Mutating a minibinder against a Nevskia Lrp/AsnC family regulator

The target is an Lrp/AsnC family transcriptional regulator from Nevskia, possibly a single domain of it: MRAELDRTDLRMLDELQRNGRIAVVELADKVALSPTACQRRLKKLEDSGVIGRYTAVLNPAALGLGIEAFVRVAIERQSKDATQAFEAAIRARPEVRACYVMTGDLDFLLHVQVADLAAFAEFSMRVLIGLPGVKDVRSSLVLEAIKRDEGLALVG

The starting design is a 68-residue minibinder: GKKKVKVTAELNEEGLTELEKRIARNVAEDAVQYLQYKIDNGKKKLEGKEKRVRFSPSVEIIEREVDQ

This is the structural model for those sequences.
Amino acid sequence: MRAELDRTDLRMLDELQRNGRIAVVELADKVALSPTACQRRLKKLEDSGVIGRYTAVLNPAALGLGIEAFVRVAIERQSKDATQAFEAAIRARPEVRACYVMTGDLDFLLHVQVADLAAFAEFSMRVLIGLPGVKDVRSSLVLEAIKRDEGLALVG
Amino acid sequence: GKKKVKVTAELNEEGLTELEKRIARNVAEDAVQYLQYKIDNGKKKLEGKEKRVRFSPSVEIIEREVDQ
Repeated sequence: MRAELDRTDLRMLDELQRNGRIAVVELADKVALSPTACQRRLKKLEDSGVIGRYTAVLNPAALGLGIEAFVRVAIERQSKDATQAFEAAIRARPEVRACYVMTGDLDFLLHVQVADLAAFAEFSMRVLIGLPGVKDVRSSLVLEAIKRDEGLALVG
Repeated sequence: GKKKVKVTAELNEEGLTELEKRIARNVAEDAVQYLQYKIDNGKKKLEGKEKRVRFSPSVEIIEREVDQ
């Protein structure tokens, strides 16, 4: 798979992850392609799934979502059905931006965004406790973001 | 001297299961640390000498200006 992406493809991807709204003509110019050649490569990258999706990155503070947390959850491993019930319940919660199965002494790591401390306490005390099989919940609030996701490193 | 704001929590554990108590304590500790950090770094101002923030019936966070 990686052997099928050339240097031009990687330069296109690097520009796109910085500005997904870049016009094809501008992108073509930046990577020294004709607009037609650029469009063809772009479609190939989209069709192959190298480009997963386009989206907007929103500012949570501007939307009144002032609390960001990472929540560690341990569940009782009673059966695969119980684990699947937990996972399904998590997928249904809009407060949970991401959920990962983790190595170590935790089962899951949740990335949570809510309006304020009261909303976080309510989420923790009412929603998380009510999830199937929950044995322990340990949270940490983000005090300050030092570095946010700036995209993938595509060129060494 | 300088005025300091100290953040504390009042927690009512009555009627809570052991799991609920642990979660409530963690939430209270998180909130205290969060608010204290924001105050210490000048990103939040105390509007009076004491502010009270209540989360569920079990947790109340108190911000208080401490006189030297």

The site on the target combines a helical face, including Leu117, Phe120, Ala121, Met125 and Ile129, with a strand running from Lys135 to Leu141, its flanking loops and nearby Ile67. The binder lays its first helix along this surface and adds Phe55 from its second strand. Every binder residue named here is numbered below 60, and every target residue above 60.

All structures and outcomes are computed predictions, and none has been confirmed by experiment. Each candidate makes one mutation in the incumbent, the best design so far, and is compared with it.

Q: Binder Leu35, in the first helix, rests against the target's Leu117. What does Leu35Phe do?

A: Predicted affinity is about the same, and the starting design remains the incumbent. The ring also meets Leu117, while binder Phe55 loses touch with Ala121. Either hydrophobic side chain seems able to cover this spot.

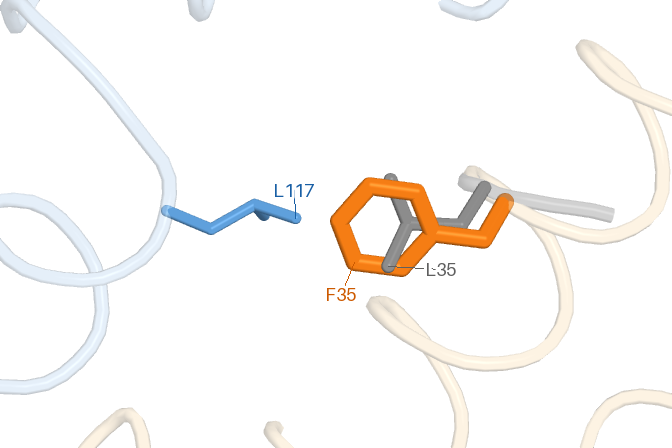
Leu35Phe beside target Leu117, with the old side chain gray, the new one orange and the target's residues blue. The close-ups each come from a single predicted structure, whose polar contacts are dashed; the text counts only contacts that most of the models share.

Q: Binder Tyr34 lies against the target's Ile67, Leu117, Leu141 and Leu143. How does Tyr34Ile fare?

A: It is predicted to bind about equally well and is not adopted. Isoleucine keeps the leucines but misses Ile67, and binder Lys38 loses its hydrogen bond to the Leu143 backbone. This nonpolar patch apparently does not require an aromatic ring.

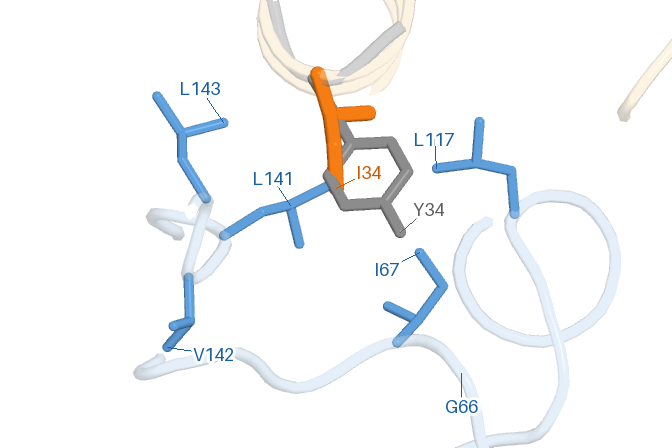
Tyr34Ile with target Ile67, Leu117, Leu141 and Leu143.

Q: What if Tyr34Met offers that same patch a flexible side chain?

A: The predicted effect is neutral, so tyrosine stays. Methionine reaches Ile67, Leu141 and Leu143 but not Leu117, and the Lys38 hydrogen bond is again absent. Partial hydrophobic coverage may be enough here.

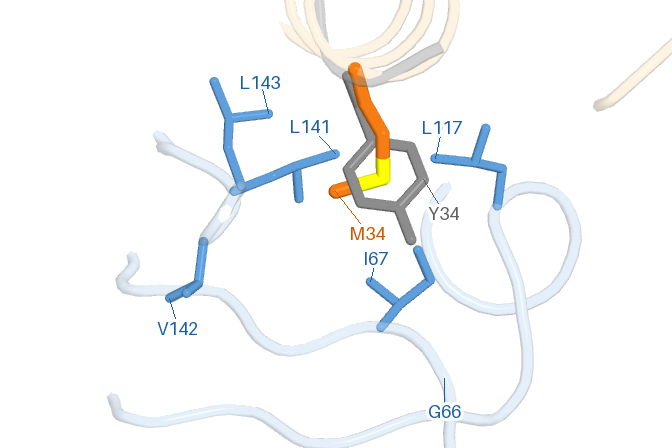
Tyr34Met among target Ile67, Leu117, Leu141 and Leu143.

Q: Binder Asp30, midway along the helix, hydrogen-bonds to the target's Ser139 and touches Leu141. What follows from Asp30Met?

A: This mutation is predicted to strengthen binding, and the candidate becomes the incumbent. Methionine gives up the hydrogen bond and lies against Ser139 and Leu141, while binder Val27 and Ser56 gain contact with Met125. The benefit may come from removing a charge, since a carboxylate is costly to shield from water beside nonpolar groups.

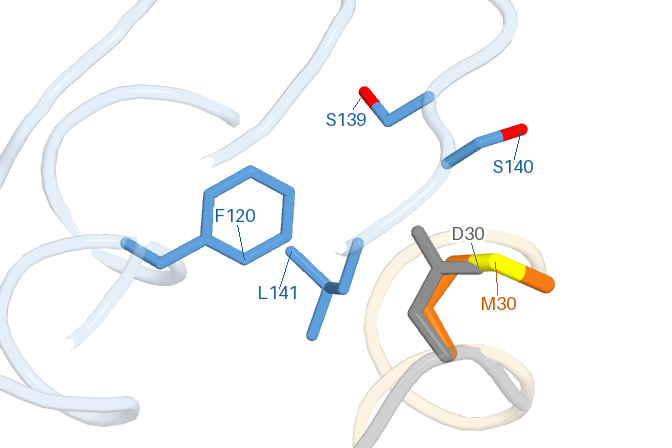
Asp30Met with target Phe120, Ser139, Ser140 and Leu141.

Q: Binder Ala24 now only grazes the target's Met125. What is the effect of Ala24Asp?

A: Predicted affinity is far lower, and alanine stays. Aspartate presses against Met125, which loses its contacts with binder Val27 and Val59. A charged group probably suits this hydrophobic surface poorly and disturbs the packing around it.

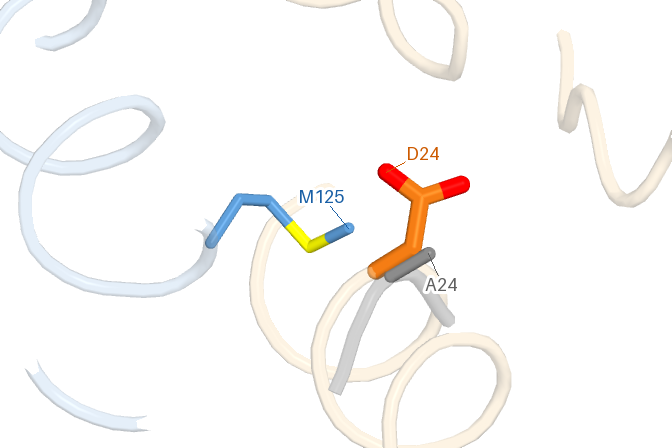
Ala24Asp next to target Met125.

Q: Binder Glu20, early in the helix, touches the target's Ile129. How does Glu20Trp compare?

A: The candidate is predicted to bind far worse and is dropped. No reliable bound arrangement emerges, so new contacts cannot be described. Tryptophan's bulk or the loss of charge could be responsible, but the Ile129 contact alone does not explain the result.

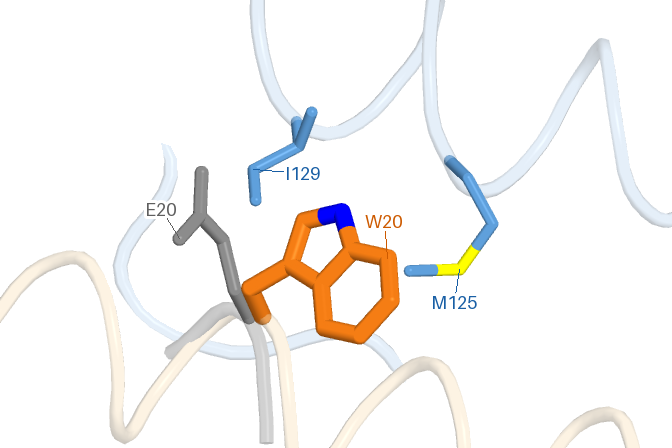
Glu20Trp with target Met125 and Ile129.

Q: The incumbent's Met30 sits against the target's Ser139 and Leu141. What happens with Met30Asn?

A: The modelled interaction is essentially unchanged, and methionine is retained. Asparagine touches Leu141 and hydrogen-bonds to the Ser139 backbone, while binder Asn26 loses its bond to that serine's side chain. Because asparagine resembles an uncharged aspartate, neutrality seems to matter more here than hydrophobicity.

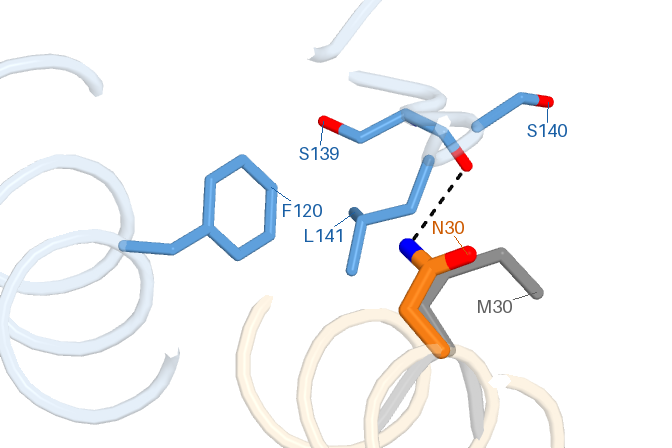
Met30Asn near target Phe120, Ser139, Ser140 and Leu141.

Q: Binder Leu19 leans on Val134, in the loop before the target's strand. What does Leu19Gln bring?

A: It is predicted to weaken binding, so leucine stays. Glutamine hydrogen-bonds to the Val134 backbone, but binder Val27, Ser56 and Val59 all lose contact with Met125. The polar bond probably fails to repay the lost nonpolar packing.

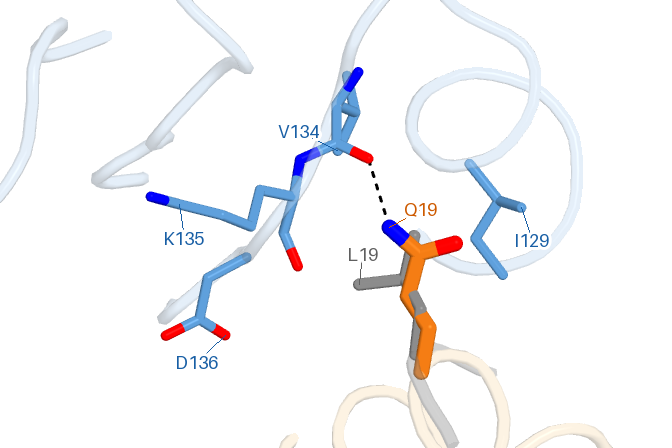
Leu19Gln with target Ile129, Val134, Lys135 and Asp136.

Q: Binder Asn26 rests on the target's Ser139, hydrogen-bonding to both its backbone and its side chain. How does Asn26His do?

A: The modelled interaction gets weaker, and asparagine is kept. Histidine preserves the backbone bond and touches Arg138, but the side-chain bond goes, as does some of the binder's packing on Ala121 and Met125. The larger ring may seat the helix less well against the target.

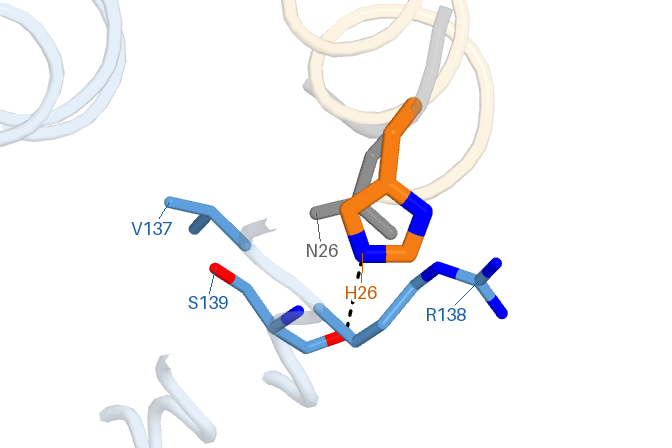
Asn26His beside target Val137, Arg138 and Ser139.

Q: Back at binder Leu19, the partner of target Val134, what comes of Leu19Pro?

A: The predicted effect is negative, and the incumbent stands. Proline leaves Val134 and merely brushes Ile129, while binder Val27, Ser56 and Val59 part from Met125. Its compact ring probably lacks leucine's reach and may also constrain the helix backbone.

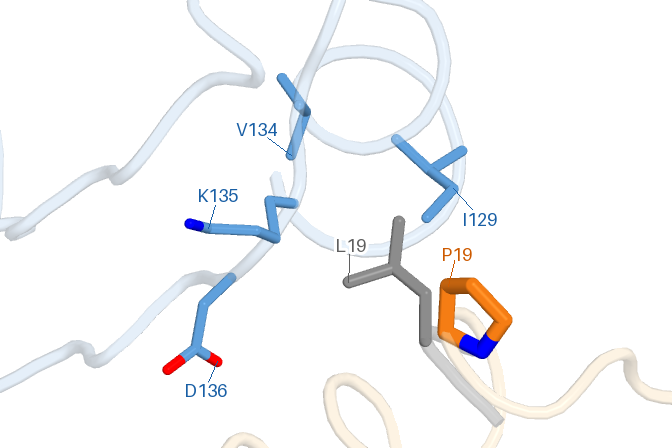
Leu19Pro near target Ile129, Val134, Lys135 and Asp136.

Q: Glu20Leu puts an aliphatic side chain where the binder's glutamate meets target Ile129. What is the result?

A: Predicted affinity is much lower, and glutamate remains. As with tryptophan, the binder cannot be placed with confidence. Since hydrophobic residues of different sizes both do badly, glutamate's charge or polarity probably matters, though its contacts do not show how.

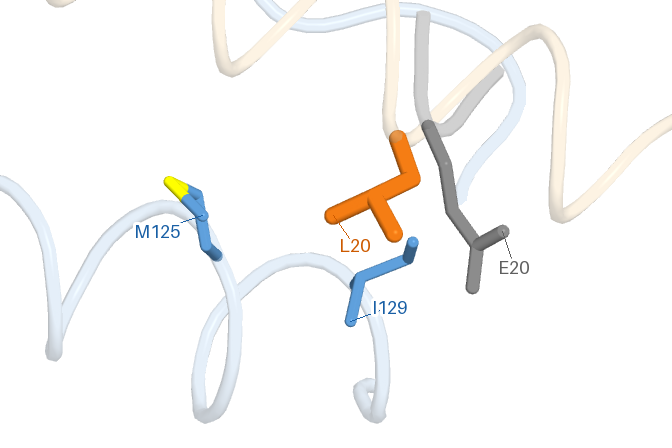
Glu20Leu beside target Met125 and Ile129.

Q: What about Leu19Tyr, which swaps the binder's leucine on target Val134 for an aromatic residue?

A: This candidate is predicted to bind worse and is set aside. Tyrosine touches Ile129 and Val134 and hydrogen-bonds to the Leu128 backbone, but binder Arg22 loses its salt bridge to Asp136, and Phe55 and Ser56 lose contacts on the helical face. Accommodating the ring may cost more elsewhere than it gains locally.

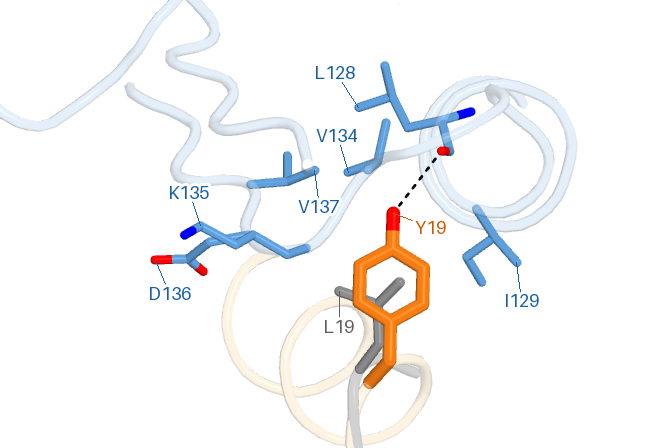
Leu19Tyr with target Leu128, Ile129, Val134 and Asp136.

Q: Asn26Ile exchanges the binder's amide at target Ser139 for a branched hydrocarbon. How does it fare?

A: It is predicted to weaken binding greatly and is not kept. The binder's placement is too uncertain to assign contacts. Isoleucine's side chain cannot hydrogen-bond to the Ser139 backbone as asparagine and histidine do, which may explain the steeper decline.

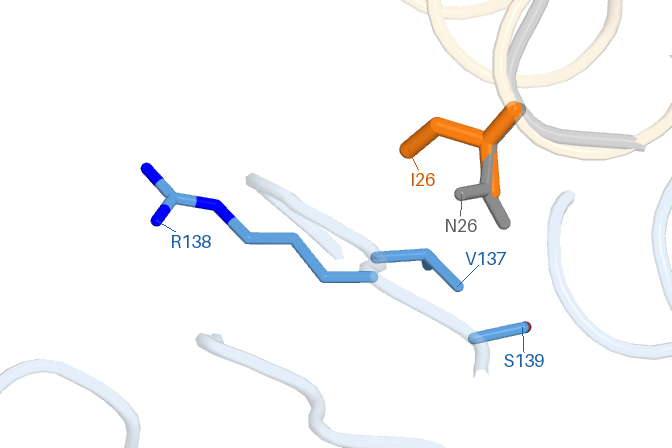
Asn26Ile overlaid on the incumbent's pose, with target Val137, Arg138 and Ser139.

Q: Binder Ala31 sets its methyl group against the target's Leu117. What does Ala31Lys change?

A: The modelled interaction gets far weaker, so alanine stays. Lysine still touches Leu117, but binder Phe55 comes away from Leu117 and Ala118. A long, charged side chain probably crowds this hydrophobic junction.

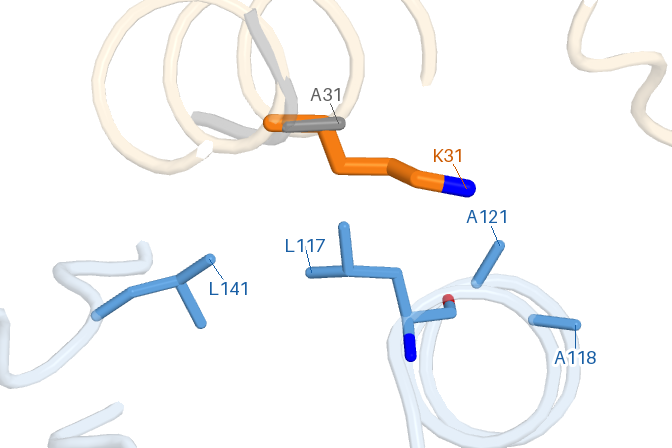
Ala31Lys among target Leu117, Ala118, Ala121 and Leu141.

Q: Binder Met30 contacts the target's Ser139 and Leu141. How does Met30Phe compare?

A: The predicted effect is strongly negative, and methionine remains. Phenylalanine keeps both partners and adds Leu117 and Phe120, while binder Asn26 loses its bond to the Ser139 side chain. Met30Asn loses that bond without penalty, so a poor fit of the rigid ring is the likelier cause.

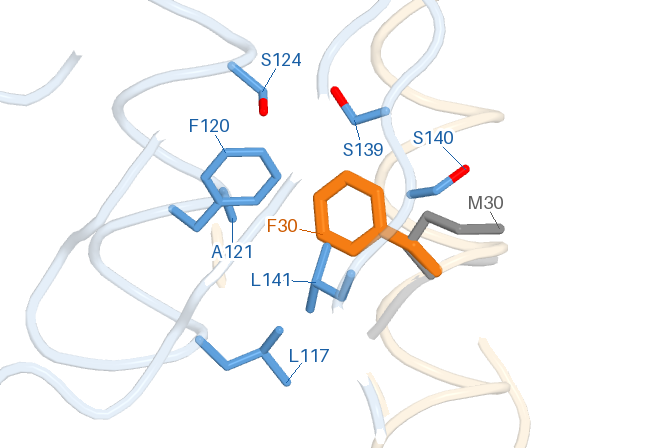
Met30Phe with target Leu117, Phe120, Ser139 and Leu141.

Q: Binder Val27 meets Ala121 and Met125 on the target's helical face. What happens with Val27Phe?

A: Predicted affinity is higher, making this candidate the incumbent. The ring holds both contacts and extends to Phe120, while binder Asn26 gains Arg138 and loses its bond to the Ser139 side chain. Phenylalanine probably fills hydrophobic space that valine leaves open.

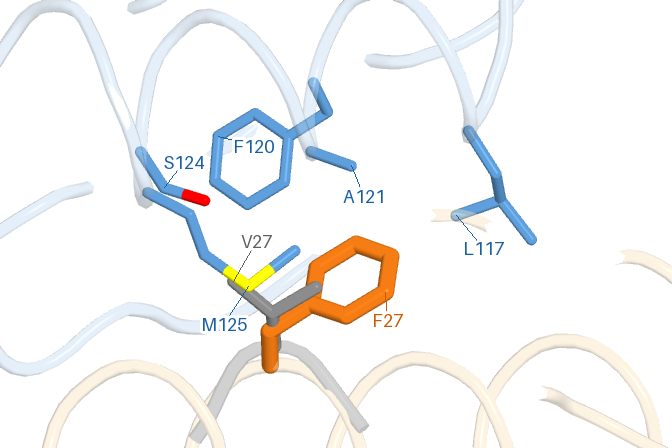
Val27Phe beside target Phe120, Ala121 and Met125.

Q: Binder Ile23 nestles among the target's Met125, Ile129 and Val137. What does Ile23Val do?

A: The candidate is predicted to bind better and takes over as incumbent. Valine keeps the same partners with one carbon fewer, and binder Leu19 gains contact with Asp136. The smaller side chain may let this end of the helix settle more comfortably.

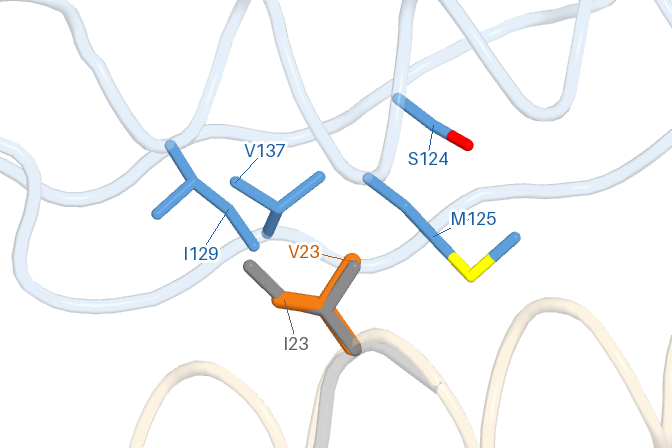
Ile23Val among target Ser124, Met125, Ile129 and Val137.

Q: Binder Arg22 forms a salt bridge with the target's Asp136 and a hydrogen bond to the Lys135 backbone. What follows from Arg22Lys?

A: Predicted affinity holds about level, and arginine stays. Lysine keeps the salt bridge without the backbone bond, and binder Leu19 picks up contact with Lys135. The positive charge appears to be the main contribution here.

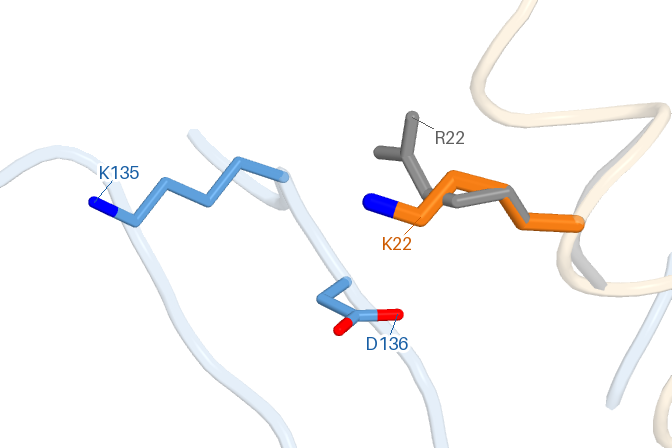
Arg22Lys with target Lys135 and Asp136.

The best design overall carries Asp30Met, Val27Phe and Ile23Val. It has a confidently modelled interface and is predicted to bind far better than the starting design.

Its sequence is: GKKKVKVTAELNEEGLTELEKRVARNFAEMAVQYLQYKIDNGKKKLEGKEKRVRFSPSVEIIEREVDQ

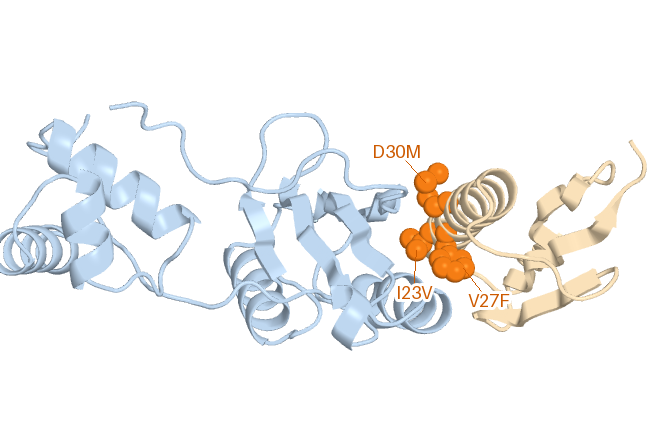
The whole final complex, with the target pale blue, the binder pale orange and the side chains that differ from the start as orange spheres.

For this target, the predictions favor a helix that packs against the hydrophobic helical face while making polar contacts along the strand. On the binder, that means leucine at 19 near target Val134, a compact valine at 23 among Met125, Ile129 and Val137, and phenylalanine at 27 reaching Phe120. Along the strand, they favor a positive charge at 22 opposite Asp136, asparagine at 26 bonded to the Ser139 backbone, and an uncharged, nonaromatic residue such as methionine or asparagine at 30. Positions 34 and 35 tolerate the hydrophobic alternatives tried.

The predictions argue against replacing Ala24 or Ala31 with larger, charged residues, making Glu20 or Asn26 hydrophobic, or putting phenylalanine at 30. Added bulk helps at 27 but hurts at 19 and 30, so a side chain's fit appears to count for more than how much of the target it touches.